Antibody Fv designs against the Acorus calamus proteinase inhibitor

The binder, an antibody Fv, covers a strand of the Acorus calamus proteinase inhibitor and the loop that follows it, a surface that mixes aromatic side chains with arginine and lysine. The structures and binding outcomes described here are all computed, not measured.

Target sequence: MVDCGGKLEWPELVGVKVDVATLIIERENPHVKAAWIPCGRFRFPECCCNRVYLEFSADSTVCKIPRVG

Starting design: VH: QVQLVQSGAEVKKPGSSVKVSCKASGYTDSNYYMHWVRQAPGQGLEWMGVIIFNTGDPDYNQRFKGRVTITADESTSTAYMELSSLRSEDTAVYYCAREDVLLSKMPYWGQGTLVTVSS VL: DIVMTQTPLSLSVTPGQPASISCRSSRSLLNSNGVTYLHWYLQKPGQSPQLLIYKVSNRDIGVPDRFSGSGSGTDFTLKISRVEAEDVGVYYCSQILEAPVTFGQGTKLEIK

Backbone model:
């Protein structure tokens, strides 16, 4: 797979509030932007090294491991 | 509080393209979706697609068969929708609508842009 | 695609009387996260659509409490307890669970 550089996944953020997770992800990999998606709603196509989807539950906590791409 | 201001009305010939802009003003964060919805005269609402504003990732209604391109410019808080290979049935008012992703609601709509396609 | 079907397609209502609009979806709008993604909009004559109710029953900011939404799964209802002249327009239900986002055909409300 394409090597995107830096930290590529955050399994430790499952269950964390999505706004807090955004800050942590963007601090730990300054080349990415977090994009919020409600868990189970439609997703956007996988694309890029500069994006991390944060899927979140109704209580605003991360429901799946955030990964680059 | 948030306002969406769209570009002005356009008259186009069949086969040409149109690009409509939608500028957001007021408080805006980076985590929102911009939807595009059109309405032919006397008809209902038809979804064209959406973009994640801060990442530029779009998704499209497949009925447009690749004729639609949605882009965003975060630096100017402006989203764009371009529709190519225009036909007379593309005559419609085109709306942008901003989704608050956390609440999953679309309270903010632009004023609409009339695009008339006539030969 | 999730098909949204509204009934009736038009209403003529005496001011002060109640109105009820039904919306049915071809598939459940209940998502795995427990949220039901059904919204209601009003488009007044010559205006853009405006959000009334989101996620079945939540009134948006500034929407009068005479508007209420209810339902679950595939069957939803918008009620107006006392219709006023300013309520004239076309009402749409919409789902944003799946792409493409889809709308009902619209229900035109008029004052008689």
């Amino acid at each position: 797979m394409v090597d995107c550089g830096g930290k590529l996944e955050w399994p430790e953020l499952v269950g964390v509030k999505v706004d807090v997770a955004t800050l942590i992800i963007e601090r730990e990999n300054p080349h990415v932007k977090a994009a919020w998606i409600p868990c189970g709603r439609f997703r956007f196509p996988e694309c890029c090294c500069n994006r991390v989807y944060l899927e979140f539950s109704a209580d605003s906590t991360v429901c799946k491991i955030p990964r680059v791409g | 509080q948030v306002q969406l201001v769209q570009s002005g009305a356009e008259v186009k010939k069949p086969g040409s393209s149109v690009k409509v802009s939608c500028k957001a003003s007021g408080y805006t964060d980076s985590n929102y979706y911009m939807h595009w919805v059109r309405q032919a005269p006397g008809q209902g609402l038809e979804w064209m697609g959406v973009i994640i504003f801060n990442t530029g990732d779009p998704d499209y209604n497949q009925r447009f068969k690749g004729r639609v391109t949605i882009t965003a410019d975060e630096s100017t808080s402006t989203a764009y929708m371009e529709l190519s290979s225009l036909r007379s049935e593309d005559t419609a008012v085109y709306y942008c609508a901003r989704e608050d992703v956390l609440l999953s609601k679309m309270p903010y709509w632009g004023q609409g842009t009339l695009v008339t396609v006539s030969s | 695609d999730i098909v949204m079907t509204q009934t009736p397609l038009s209403l003529s209502v005496t001011p002060g009387q109640p109105a009820s609009i039904s919306c049915r979806s071809s598939r459940s709008l209940l998502n795995s996260n427990g949220v039901t993604y059904l919204h209601w909009y009003l488009q007044k004559p010559g205006q853009s659509p405006q959000l009334l109710i989101y996620k079945v029953s939540n009134r948006d900011i500034g929407v009068p409490d005479r508007f209420s939404g209810s339902g679950s799964g595939t069957d939803f209802t918008l009620k107006i307890s006392r219709v006023e002249a300013e309520d004239v327009g076309v009402y749409y239900c919409s789902q944003i669970l799946e792409a493409p986002v889809t709308f009902g055909q619209g229900t035109k409300l008029e004052i008689k």

Numbering runs sequentially along each chain, not by an antibody scheme. Binder residues are labelled heavy or light, and all others belong to the target.

At the start, heavy N31 and heavy Y33 hydrogen-bond to the backbone of target W36, against which heavy V101 and heavy L102 also rest. Heavy CDR2 covers target F44, while heavy E99 and the light chain surround target R41. Each trial modifies the best design so far, called the reference.

Trial 1. Heavy N31->K / heavy L102->W underperforms in silico. The tryptophan in CDR3 keeps target W36 and F56 and reaches V18 and S60, but the lysine in CDR1 loses the hydrogen bond to the W36 backbone. The added surface may not repay that loss.

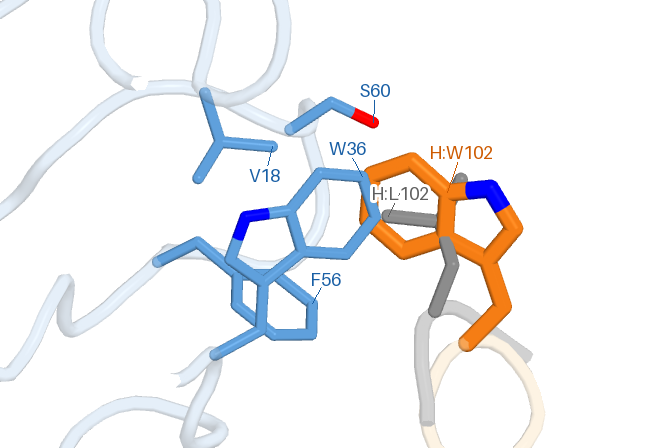
Heavy L102->W, with the old side chain gray, the new one orange, and target V18, W36, F56 and S60 blue. Throughout, dashed lines are the polar contacts of just the one model drawn; the text counts only contacts that most of the models share.

Trial 2. Heavy N54->D / heavy T55->D ranks lower. In CDR2, heavy D55 gains a salt bridge to target R51, but heavy D57 stops packing against that arginine, and heavy D54 lacks the asparagine's hydrogen bonds to K33 and A34. Three closely spaced aspartates may also repel one another.

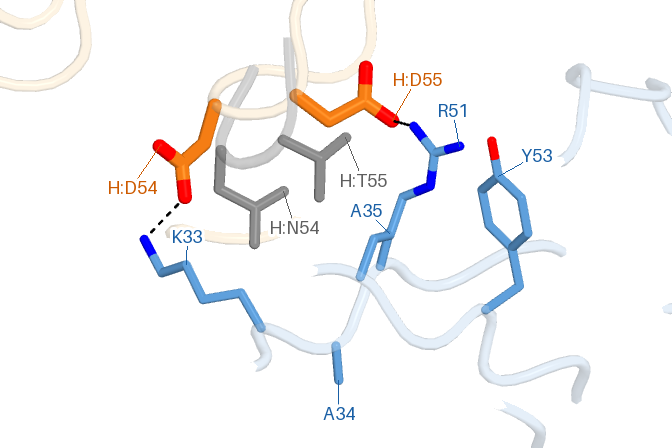
Heavy N54->D / heavy T55->D beside target K33, A34 and R51.

Trial 3. Heavy Y33->M / heavy V101->F is predicted to be severely damaging. The tyrosine bonds to target W36 and lies against F44, while the valine fits against W36, P38 and F56. The variant cannot be placed reliably, so its contacts offer no explanation.

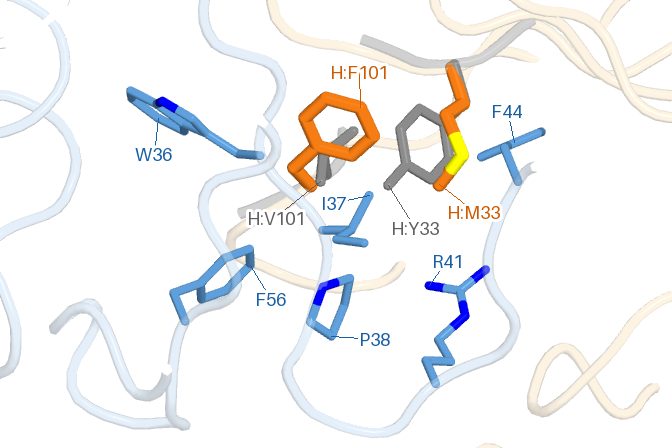
Heavy Y33->M / heavy V101->F with target W36, P38, F44 and F56.

Trial 4. Heavy V101->L / light Y37->W outperforms the reference in silico. The leucine keeps target W36 and P38, though not F56 in this model. In light CDR1, the tryptophan retains the tyrosine's contact with R41 and adds P38, plausibly because a broader ring can span both. Either change could account for the gain, and both carry forward.

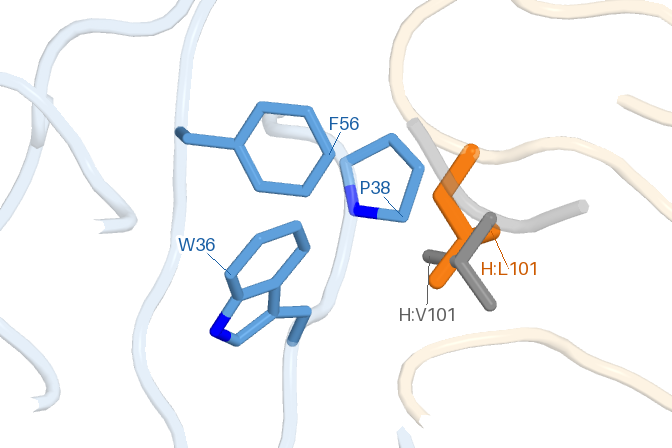
Heavy V101->L beside target W36, P38 and F56.

Trial 5. Heavy L102->F / light N31->L is expected to give a much weaker binder. The phenylalanine reaches target V18 and S60, as tryptophan does. Light L31, however, cannot make the asparagine's hydrogen bond to the C39 backbone and only grazes G40. Again, extra aromatic contact comes alongside the loss of a polar anchor.

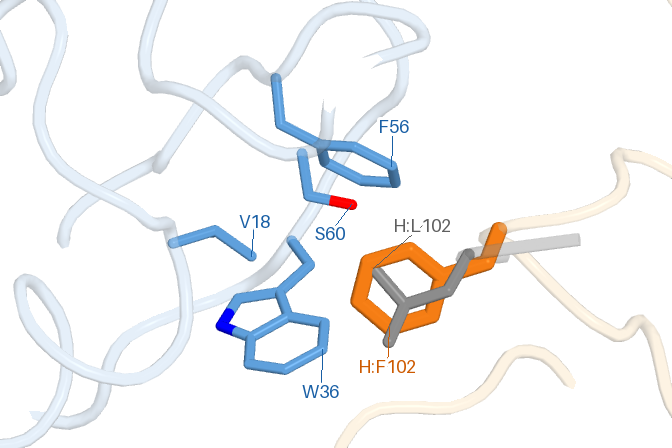
Heavy L102->F among target V18, W36, F56 and S60.

Trial 6. Heavy L101->Y / light E98->Q ranks far lower, and no dependable complex emerges. Light E98 only brushes target F42, whereas heavy L101 sits against W36 and P38, so crowding by the tyrosine is a reasonable but unproven explanation.

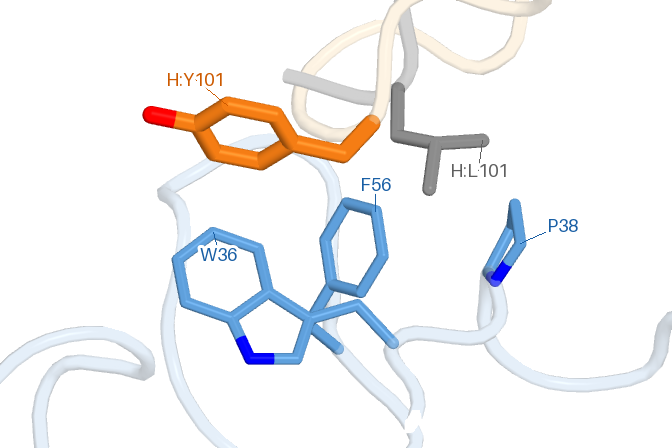
Heavy L101->Y with target W36, P38 and F56.

Trial 7. Heavy Y33->M / heavy T55->D is predicted to be very harmful. Methionine has no hydroxyl for the backbone of target W36 and scarcely reaches F44. The aspartate gives up the threonine's contact with A35 and this time forms no salt bridge with R51.

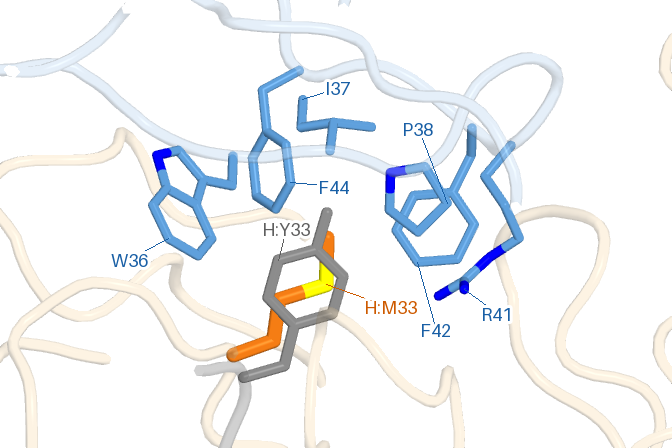
Heavy Y33->M near target W36, I37, R41 and F44.

Trial 8. Heavy T55->G / light L97->K underperforms badly in silico. In the reference, the threonine touches target A35, and the leucine lies along R41 while bonding backbone to backbone with F42. The variant's placement is uncertain, but glycine could loosen its loop and lysine could repel R41.

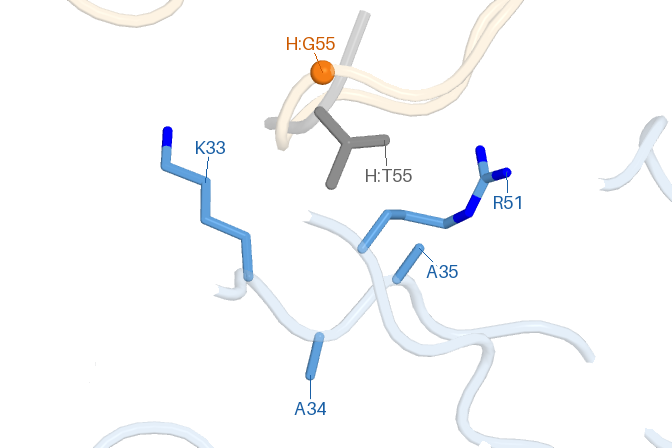
Heavy T55->G, overlaid on the reference pose, with target K33, A35 and R51.

Trial 9. Heavy I52->L / heavy L101->I ranks far lower. Both side chains keep their partners, and heavy I101 adds target F56. Yet hydrogen bonds disappear between heavy Y33 and target W36 and between heavy N54 and target K33, suggesting that altered branching displaces neighbours.

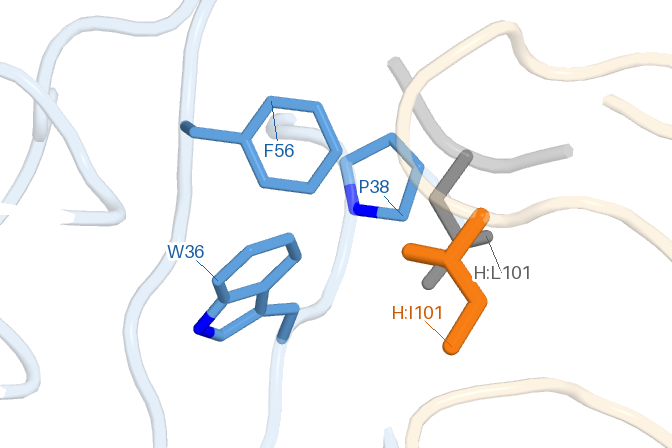
Heavy L101->I against target W36, P38 and F56.

Trial 10. With heavy I52->F / light L97->E, a much weaker binder is expected. The isoleucine fits against target A35 and F44, where a ring may be too large, but there is no trustworthy pose to check. Offering R41 an acid in place of leucine does not rescue the pair.

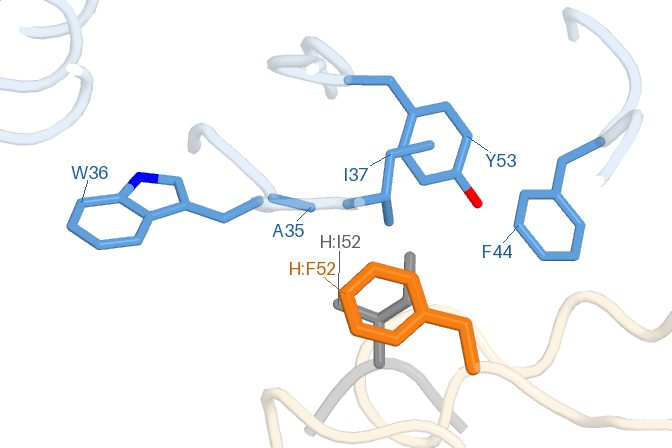
Heavy I52->F near target A35, F44 and Y53.

Trial 11. Heavy N54->A / heavy D59->V is predicted to be advantageous. Alanine gives up the hydrogen bonds to target K33 and A34, while valine takes over the aspartate's contact with F44. A nonpolar group probably suits that ring better than a carboxylate, which is costly to shield from water, although neither change is tested alone. Both enter the reference.

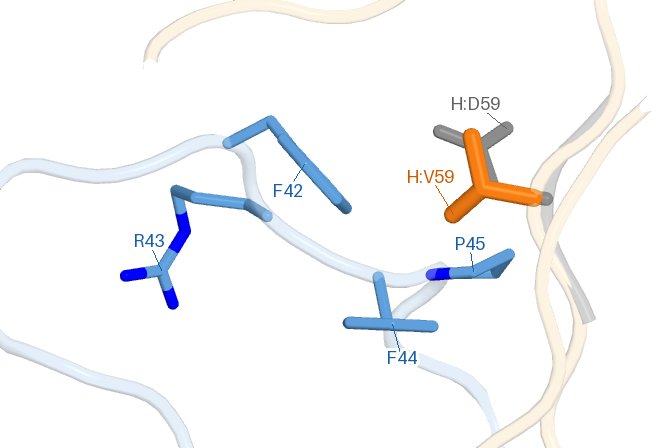
Heavy D59->V beside target F42, F44 and P45.

Trial 12. Heavy D57->S / light L97->F is predicted to be highly damaging. Serine reduces the salt bridge with target R51 to a hydrogen bond. Phenylalanine loses both the leucine's packing against R41 and its backbone bond to F42. New hydrogen bonds from heavy N31 and light N33 apparently fail to compensate.

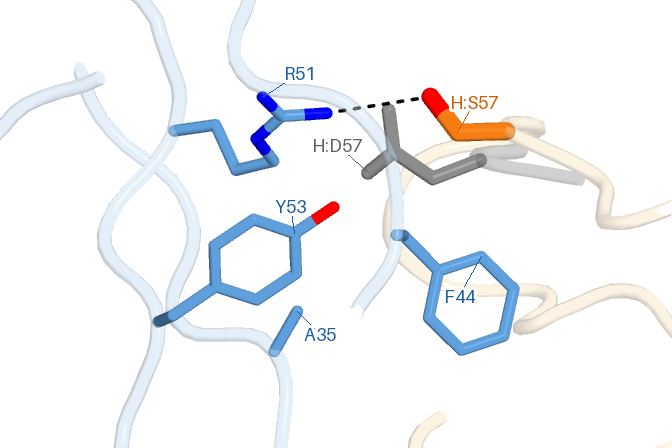
Heavy D57->S with target F44, R51 and Y53.

Trial 13. Heavy N31->G / heavy Y33->M underperforms by a wide margin in silico. Glycine nearly abandons the asparagine's contact with target W36. Methionine reaches F44 here but cannot bond to the W36 backbone. Every pair containing it ranks far lower, which points to a need for the tyrosine.

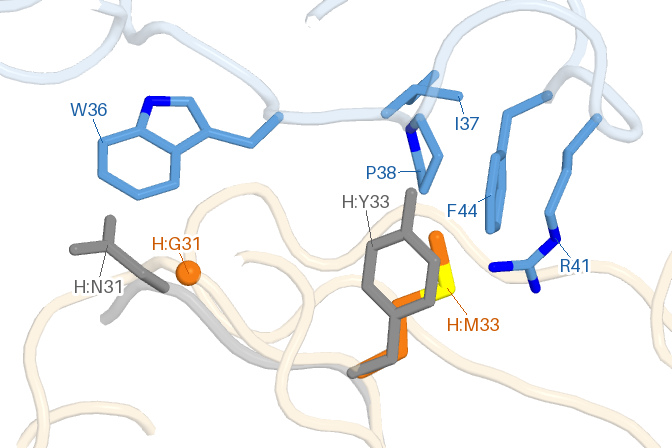
Heavy N31->G / heavy Y33->M near target W36, I37 and F44.

Trial 14. Heavy L101->V / light N33->D is predicted to be tolerated, ranking about level with the reference. Valine touches target W36, P38 and F56, as the leucine now does. The aspartate trades packing against C39 for a hydrogen bond to the A58 backbone, perhaps an even exchange. Neither change is kept.

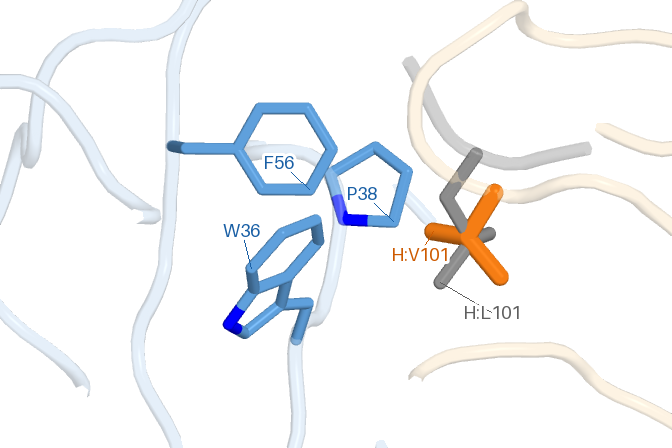
Heavy L101->V against target W36, P38 and F56.

Trial 15. Heavy I52->V / light W37->S ranks much lower. Serine makes no lasting contact where tryptophan covers target P38 and R41. Valine keeps F44 but shifts from A35 to Y53, and heavy V50 loses F44. The smaller side chains probably leave the interface underfilled.

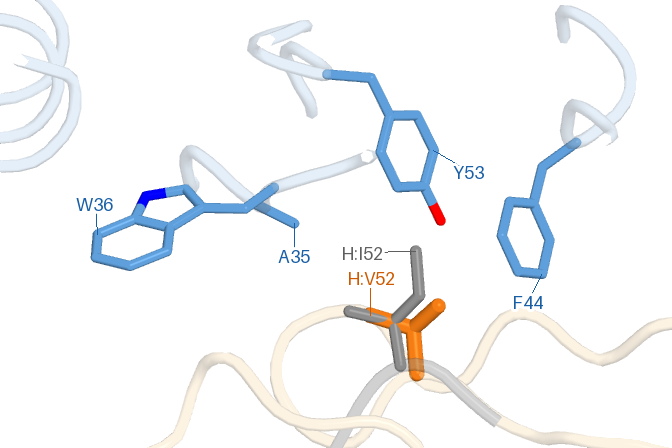
Heavy I52->V among target A35, F44 and Y53.

Trial 16. Heavy L101->I / light A99->F is expected to bind far more weakly. Isoleucine keeps the leucine's partners, and phenylalanine adds target F44 to the alanine's contact with F42. These contacts do not explain the drop. Crowding might, since heavy V50 loses F42 and heavy T55 loses K33 and A35.

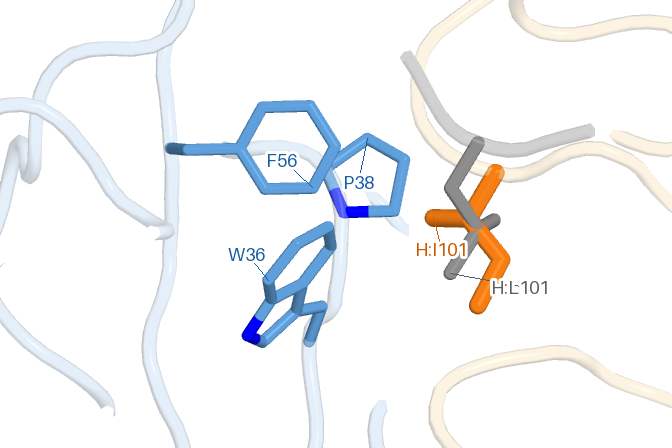
Heavy L101->I beside target W36, P38 and F56.

Trial 17. Heavy A54->K / heavy P58->T is predicted to be helpful. Where alanine hardly meets the target, lysine forms a salt bridge with E26 on the helix, lies against K33 and restores a hydrogen bond to the A34 backbone. Threonine, like proline, only skims F44 and P45, but may relax the loop, as heavy D57 gains contacts with F44 and Y53. Either change may contribute, and both are kept.

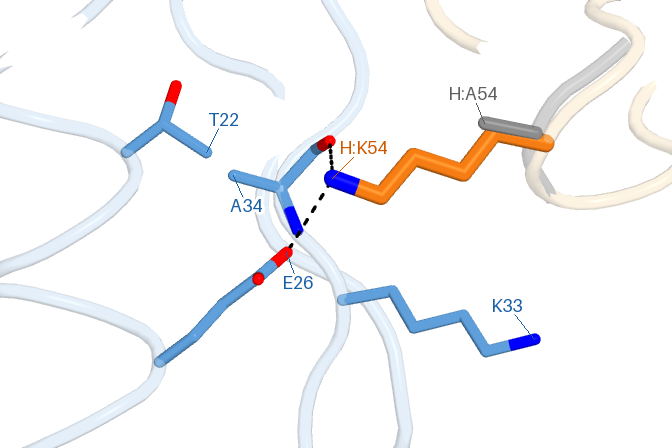
Heavy A54->K with target T22, E26, K33 and A34.

The best design is that of trial 17, which ranks far higher than the start and has a confidently predicted interface. Relative to the start, it carries heavy N54->K / heavy P58->T / heavy D59->V / heavy V101->L / light Y37->W.

Final design: VH: QVQLVQSGAEVKKPGSSVKVSCKASGYTDSNYYMHWVRQAPGQGLEWMGVIIFKTGDTVYNQRFKGRVTITADESTSTAYMELSSLRSEDTAVYYCAREDLLLSKMPYWGQGTLVTVSS VL: DIVMTQTPLSLSVTPGQPASISCRSSRSLLNSNGVTWLHWYLQKPGQSPQLLIYKVSNRDIGVPDRFSGSGSGTDFTLKISRVEAEDVGVYYCSQILEAPVTFGQGTKLEIK

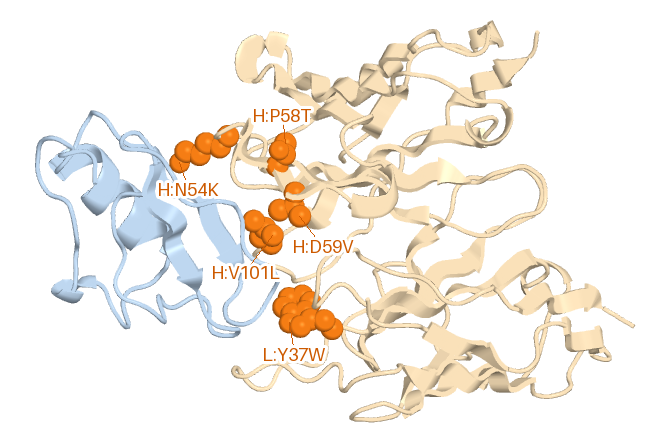
The final complex, with the target pale blue, the binder pale orange and side chains that differ from the start as orange spheres.

Because the changes come in pairs, preferences at single positions are inferences. The predictions favor closely fitted nonpolar side chains around target F42 and F44: heavy V50, heavy I52, heavy V59 and the small light A99. For the patch formed by target W36, P38 and F56, they favor leucine or valine at heavy 101 and leucine at heavy 102, with light W37 spanning P38 and R41.

They also favor hydrogen bonds to the target's backbone from heavy N31, heavy Y33, light N31 and the main chain of light L97. Opposite charges complete the fit, with heavy E99 at target R41, heavy D57 at target R51 and heavy K54 at target E26.

The predictions argue against aromatic rings at heavy 52, heavy 101, heavy 102 or light 99, isoleucine at heavy 101, and a small residue at light 37. Replacements of heavy Y33, heavy T55 or light L97 appear only in lower-ranked designs. On this surface, added bulk is best avoided when it comes with the loss of existing hydrogen bonds or neighbouring contacts.